User: How does a binder grip a site where aromatic and aliphatic side chains lie among acidic groups and exposed loop backbone? The target is 5-formyltetrahydrofolate cyclo-ligase from Bacteroidaceae, possibly one domain of it, and the starting design is a 92-residue minibinder.

Target sequence: MSQNNETKIDSYITALMTVYSPATNESDATHWFSTEDVYEAIKKIDPGTSVSLEDVYNSLLMGGFRFQPRPGTLGCEFRWMFKQK

Starting binder: MSAKLRALAELLEKNIRELQRYKRLLRGARGGSAEIRSFLTFKAKVYADQALYLIEEIEKLLAASGTDTPAERAVRRLVAKSKRVLEAAEND

Predicted starting complex, target first:
């Protein structure tokens, strides 16, 4: 990851955390987003960004967000647990 | 065996197959574009991370069950194989 992308992704994650915090368990989760959902939200804010799916994934991990299957589903895909402030 | 344990084992099998598939694709992409190789590397990482999560959850359920049925033994073998695949992928 280039230094410029790391700086930009940190600013997007900081902005995200003004509205959401990492949910620590399923009962605290208010929203379940895919990595693609977060990436698409960033692209809407900054369509010219070179931020990649990997940048988003790694920054959510480093931000303390948890990634796991949604309860009550047998789906193949994991989701990020967000808690709306 | 519980429905939850069966579902997690099936997901673990799928994640391991996908990890191995993306590792094979990555080997075949030697000399390919950096963008393609980066994408394949990312996909392999995600499937490996997911498999690690699934192994932890399966081991919790196996420990809590207190039983050792043939089905549970098969799941333990799957976990052991999955750990070897993950170790090999990490050392690649």

Advisor: It has to cover the nonpolar surface while offering partners to any polar groups it shields from water. The structures and binding changes discussed here are all computed, and none has been checked by measurement.

At the start, the binder's second helix lays F42, K45, V46 and D49 around target Y57, while binder Q50, Y53 and L54 meet the strands carrying target F67, Q68, P69 and F78. From the first helix, binder L11 and K14 touch C76 in a target loop.

User: In the first trial, what happens to predicted binding if we go with F42N/K45Q?

Advisor: It is predicted to get much weaker. Binder F42 covers target L53, E54 and Y57, and binder K45 also lies against Y57. The variant has no reliable placement. Losing a broad ring and a positive charge near an acidic residue could both hurt, but the pair cannot be separated here.

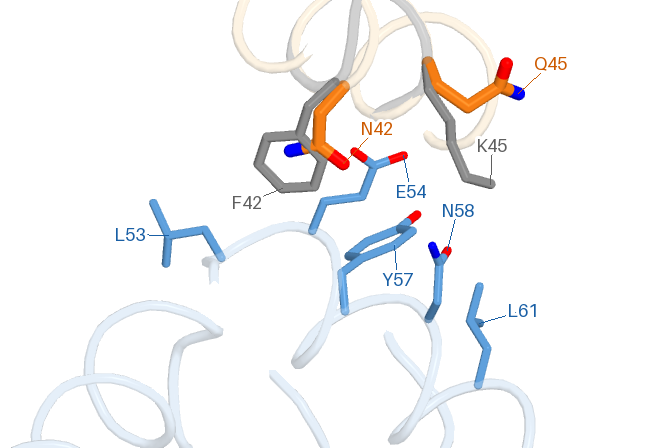
F42N/K45Q is laid onto the earlier pose, with old side chains gray, new ones orange, and target L53, E54, Y57, N58 and L61 blue. Each close-up shows one of several predicted models, with close polar atoms joined by dashes; only those that persist from model to model count as bonds in the text.

User: Is F42M/D49S a predicted upgrade over the current lead?

Advisor: No, it is a large predicted downgrade. The binder gives up both the F42 ring and the carboxylate that hydrogen bonds to target Y57. The new contacts are uncertain, though methionine lacks a flat face and serine may be too short to reach the tyrosine.

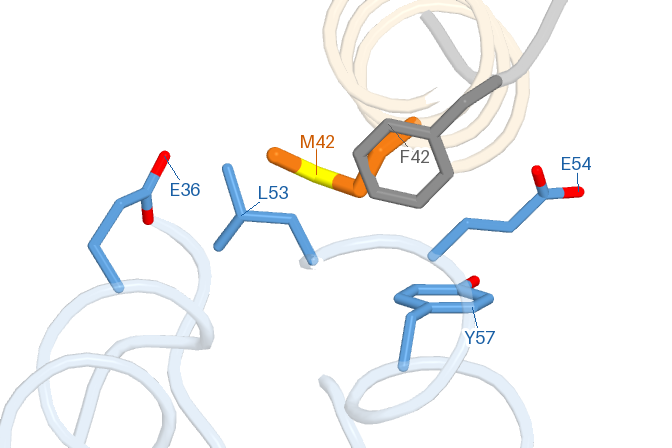
F42M is shown with target E36, L53, E54 and Y57.

User: If we swap in Q50I, is the binder expected to hold on any differently?

Advisor: Yes, it is expected to lose some hold. Binder Q50, although polar, rests against target F67 and F78. Isoleucine might seem a natural partner for those rings, yet it yields no dependable pose. Its branched shape may fit poorly.

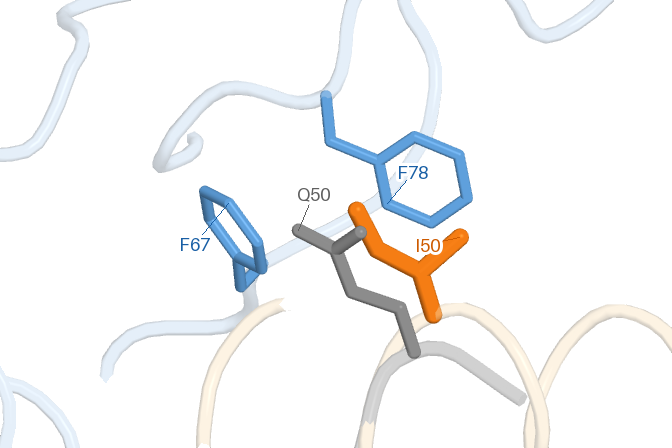
Q50I is shown with target F67 and F78.

User: Is the computed effect of A7V/V46S on affinity positive, negative, or null?

Advisor: Strongly negative, as computed. Binder A7, on the first helix, only grazes target L74, whereas binder V46 sits against target Y57. Serine would plausibly remove nonpolar cover from that ring, but the pose is unresolved and A7V may share the blame.

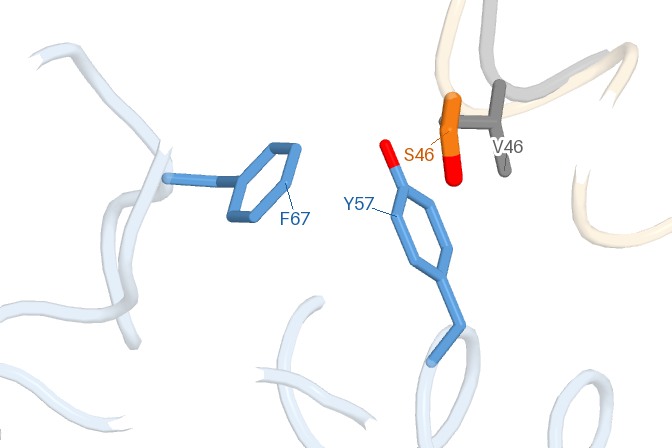
V46S is shown with target Y57 and F67.

User: What does D49L/Y53L do to modelled binding?

Advisor: Modelled binding gets much weaker. Binder D49 hydrogen bonds to target Y57, and binder Y53 spreads over target Q68, P69 and F78. Leucine supplies neither a hydrogen bond nor an aromatic face. Either loss could matter, and the variant cannot be placed with confidence.

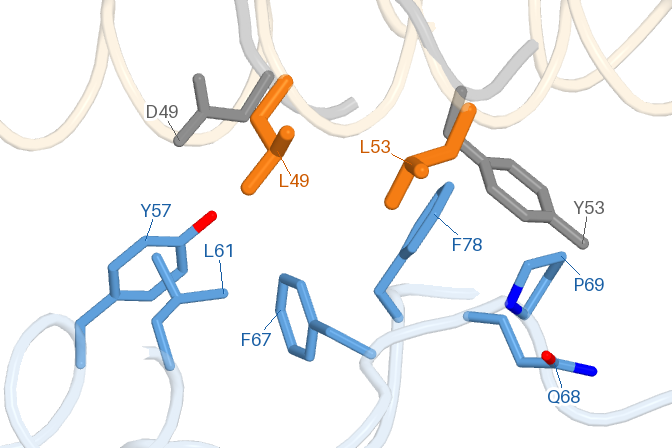
D49L/Y53L is shown with target Y57, L61, F67, Q68, P69 and F78.

User: Is Q50M an upgrade for predicted binding?

Advisor: No, it is a predicted downgrade. Methionine roughly keeps the reach of the glutamine lying on target F67 and F78, but it drops the amide. That suggests the polar end matters, though there is no trustworthy pose to show how.

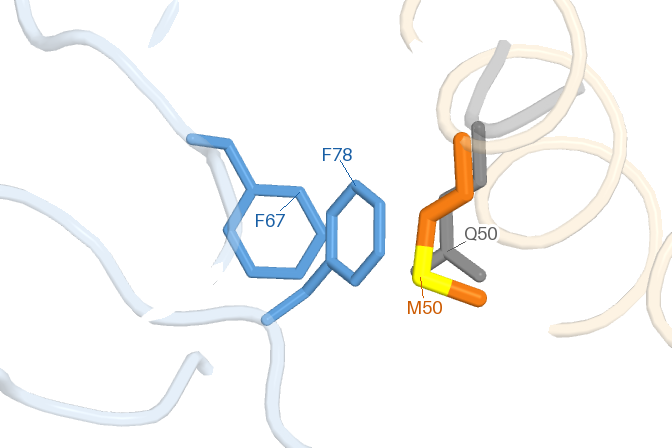
Q50M is shown with target F67 and F78.

User: With V46I, does the modelled binder hold on any differently?

Advisor: Yes, its modelled hold weakens. Isoleucine adds just one carbon to the valine touching target Y57, yet the binder's placement becomes uncertain. There may be little spare room beside that ring.

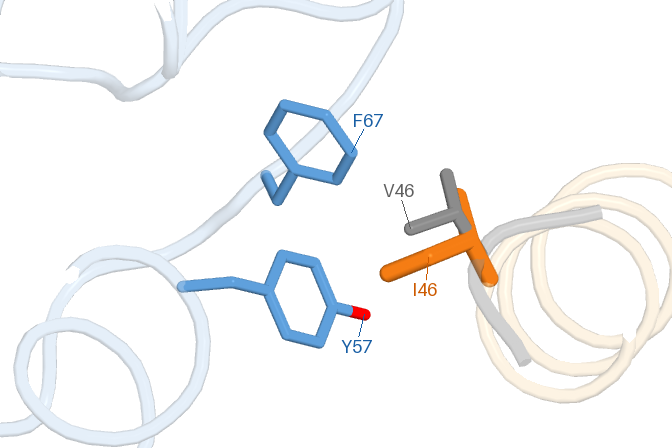
V46I is shown with target Y57 and F67.

User: Is the predicted effect of Y53M on affinity positive, negative, or null?

Advisor: Negative, in the prediction. Binder M53 keeps the tyrosine's contact with target F78 and picks up F67, but leaves Q68 and P69. A thin, flexible chain probably covers this stretch of strand less well than a ring.

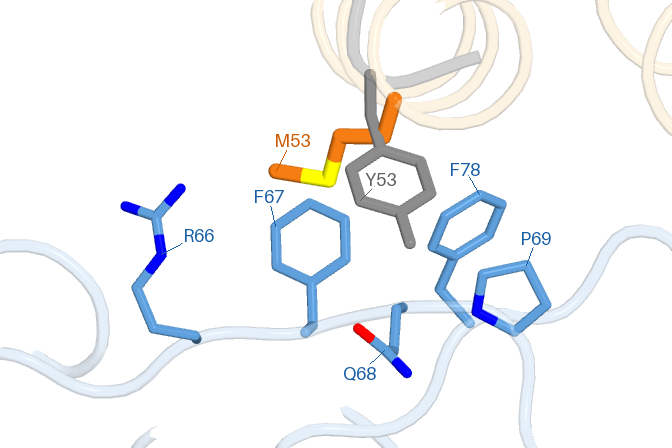
Y53M is shown with target R66, F67, Q68, P69 and F78.

User: What happens to predicted binding with Y53W?

Advisor: It is predicted to improve. Binder W53 meets the same target residues as the tyrosine: Q68, P69 and F78. Since the partners are unchanged, the likely reason is that the larger indole covers them more fully. Y53W is carried forward in the current lead.

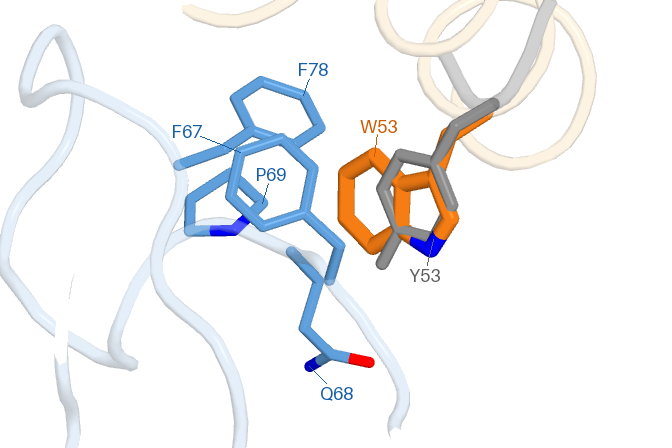
Y53W is shown with target F67, Q68, P69 and F78.

User: Is Q50L a predicted upgrade over that lead?

Advisor: No, it is a steep predicted downgrade. The glutamine's contacts with target F67 and F78 give way to an uncertain pose. Leucine branches farther from the backbone than isoleucine, and methionine does not branch at all, so the missing amide is a likelier common cause than shape alone.

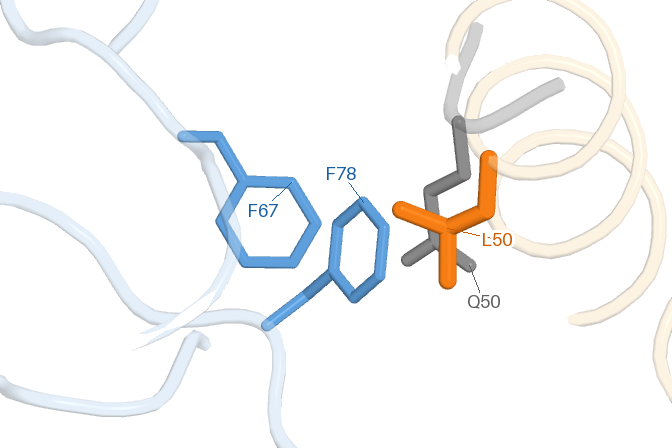
Q50L is shown with target F67 and F78.

User: If we swap in D49I, does the expected hold change?

Advisor: Yes, the binder is expected to lose much of its hold. Isoleucine cannot replace the hydrogen bond from binder D49 to target Y57, and no convincing arrangement emerges. This single mutation suggests that the target tyrosine needs a polar partner.

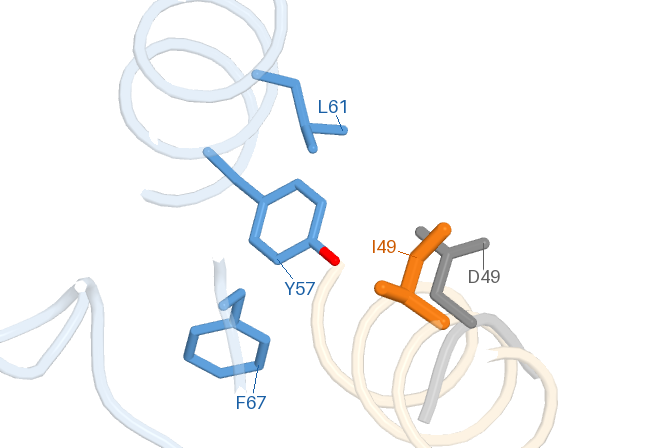
D49I is shown with target Y57, L61 and F67.

User: Is W53H positive, negative, or null for computed affinity?

Advisor: The computed effect is strongly negative. Binder W53 spans target Q68, P69 and F78, while the histidine variant has no reliable fit. Its ring is smaller and more polar, so aromatic character alone seems insufficient here.

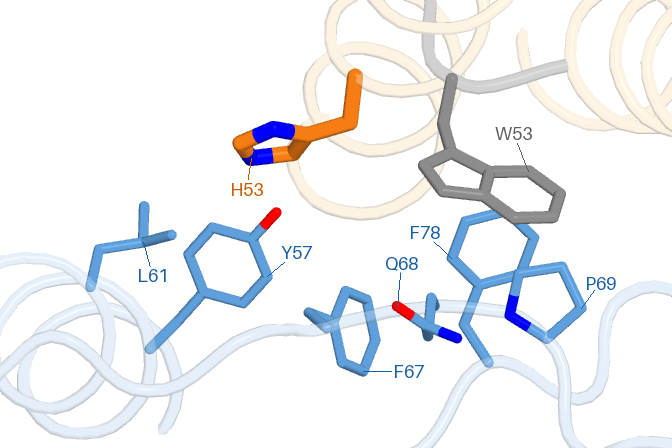
W53H is shown with target Y57, L61, F67, Q68, P69 and F78.

User: What happens to predicted binding with Q50I now that the binder carries W53?

Advisor: It is predicted to get much weaker. Binder I50 keeps target F78 but loses F67. Binder W53 also leaves target Q68, and binder L54 leaves target F78. Elsewhere, binder K4 and F39 gain contacts with target L74 and L53, respectively, and binder S38 hydrogen bonds to target S52. The binder seems to shift, with the gains failing to repay the losses along the strands.

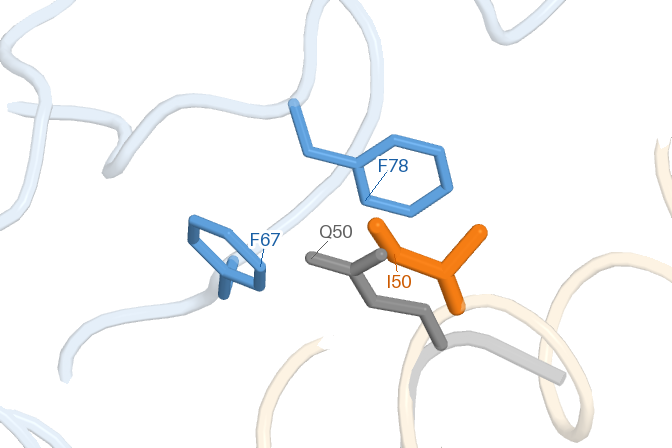
Q50I is shown beside target F67 and F78.

User: Is D49H a predicted upgrade over the current lead?

Advisor: Yes, it is a large predicted upgrade. Binder H49 retains the hydrogen bond to target Y57 and adds a contact with F67. Histidine plausibly suits this border because it combines polar nitrogens with a flat ring. Binder L11, F39 and T41 also gain contacts with target G75, L53 and E54, respectively, although binder L54 loses target F78. D49H joins Y53W in the current lead.

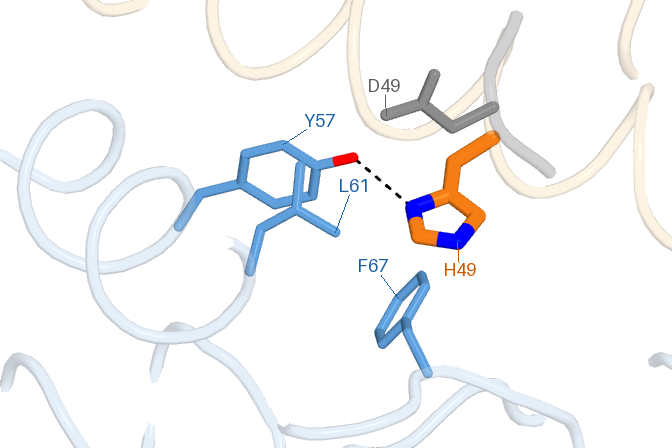
D49H is shown with target Y57, L61 and F67.

User: If we swap in L8Y/L11N, does the modelled binder hold on any differently?

Advisor: Yes, it is modelled to hold on better. On the first helix, binder L8 only brushes target L74, whereas Y8 lies against L74 and G75. Binder position 11 trades its contact with target G75 for a hydrogen bond to the backbone of L74. A ring and an amide may complement this loop well, but neither can be credited alone. Both enter the current lead.

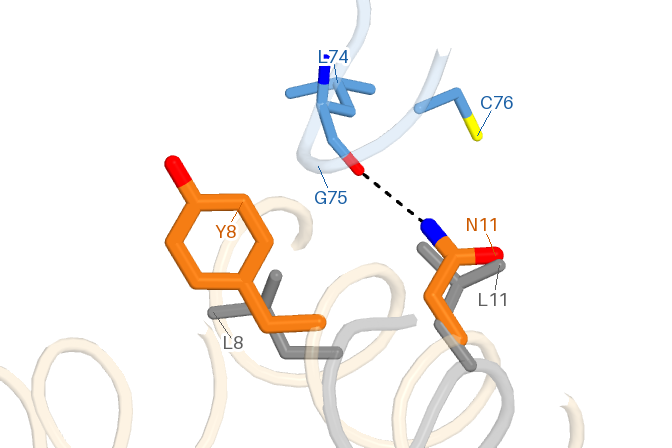
L8Y/L11N is shown with target L74, G75 and C76.

User: Is the predicted effect of F42Y on affinity positive, negative, or null?

Advisor: About null, as predicted. Binder F42 now touches target T35, E36, L53, E54 and Y57. Tyrosine keeps those neighbors, with the E36 contact becoming a hydrogen bond. That bond may only repay the cost of taking its polar groups out of water. The current lead keeps F42.

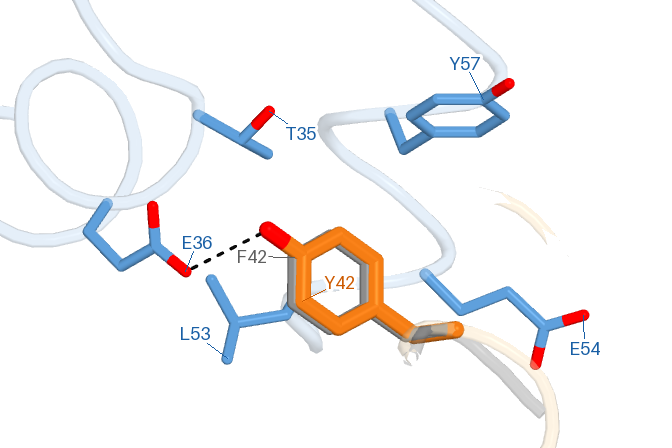
F42Y is shown with target T35, E36, L53, E54 and Y57.

User: What happens to predicted binding if we go with F42V/H49I?

Advisor: It is predicted to get much weaker. Binder V42 still touches target L53, E54 and Y57 but no longer reaches T35 or E36. Binder I49 meets target F78 and gives up both F67 and the hydrogen bond to Y57.

The changes spread, with binder A7 and Y8 losing target L74 and G75, respectively. Binder N11 gains target C76, binder E35 hydrogen bonds to target Y39, and binder S38 moves its hydrogen bond to the backbone of target E54. Either mutation could drive this apparent rearrangement, and neither is kept.

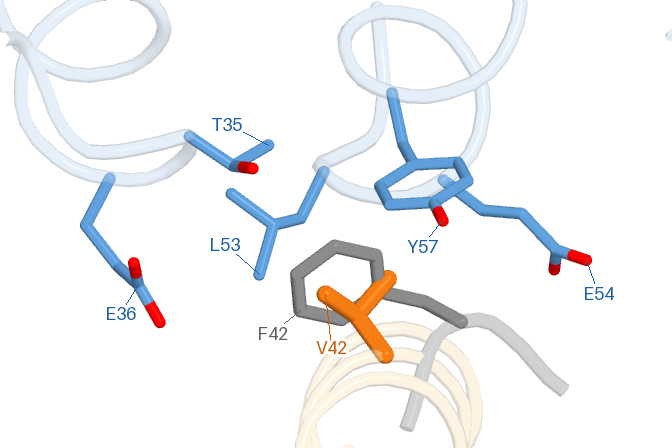
F42V is shown with target T35, E36, L53, E54 and Y57.

User: Which design ranks highest overall?

Advisor: The one carrying L8Y/L11N/D49H/Y53W. It is predicted to bind far better than the start, and its interface is modelled with confidence.

Final binder: MSAKLRAYAENLEKNIRELQRYKRLLRGARGGSAEIRSFLTFKAKVYAHQALWLIEEIEKLLAASGTDTPAERAVRRLVAKSKRVLEAAEND

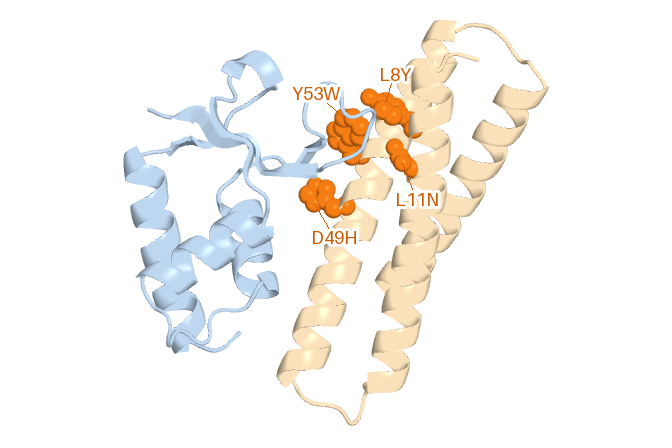
The final complex is shown with the target pale blue, the binder pale orange, and the L8Y/L11N/D49H/Y53W side chains as orange spheres.

User: What does this target want from a binder?

Advisor: The predictions favor an interface carried by the binder's second helix, with rings for broad coverage and polar groups at particular spots. At binder position 42, phenylalanine and tyrosine serve about equally against the target helices. At 49, histidine is favored, pairing with target Y57 while touching F67. At 53, tryptophan does best across target Q68, P69 and F78.

Between them, the predictions favor a compact valine at binder position 46 and glutamine at 50. In the final model, binder K45 also forms a salt bridge with target E54, lies on Y57 and hydrogen bonds to N58, though no trial isolates its contribution. On the first helix, binder Y8 and N11 are favored as a pair against the target loop at L74 and G75.

The predictions argue against shrinking the side chain at binder position 53, enlarging V46 to isoleucine, or putting aliphatic residues at 49 or 50, however hydrophobic their neighbors look. Removing the ring at 42 or placing serine at 46 also looks unfavorable, although that evidence comes only from paired mutations.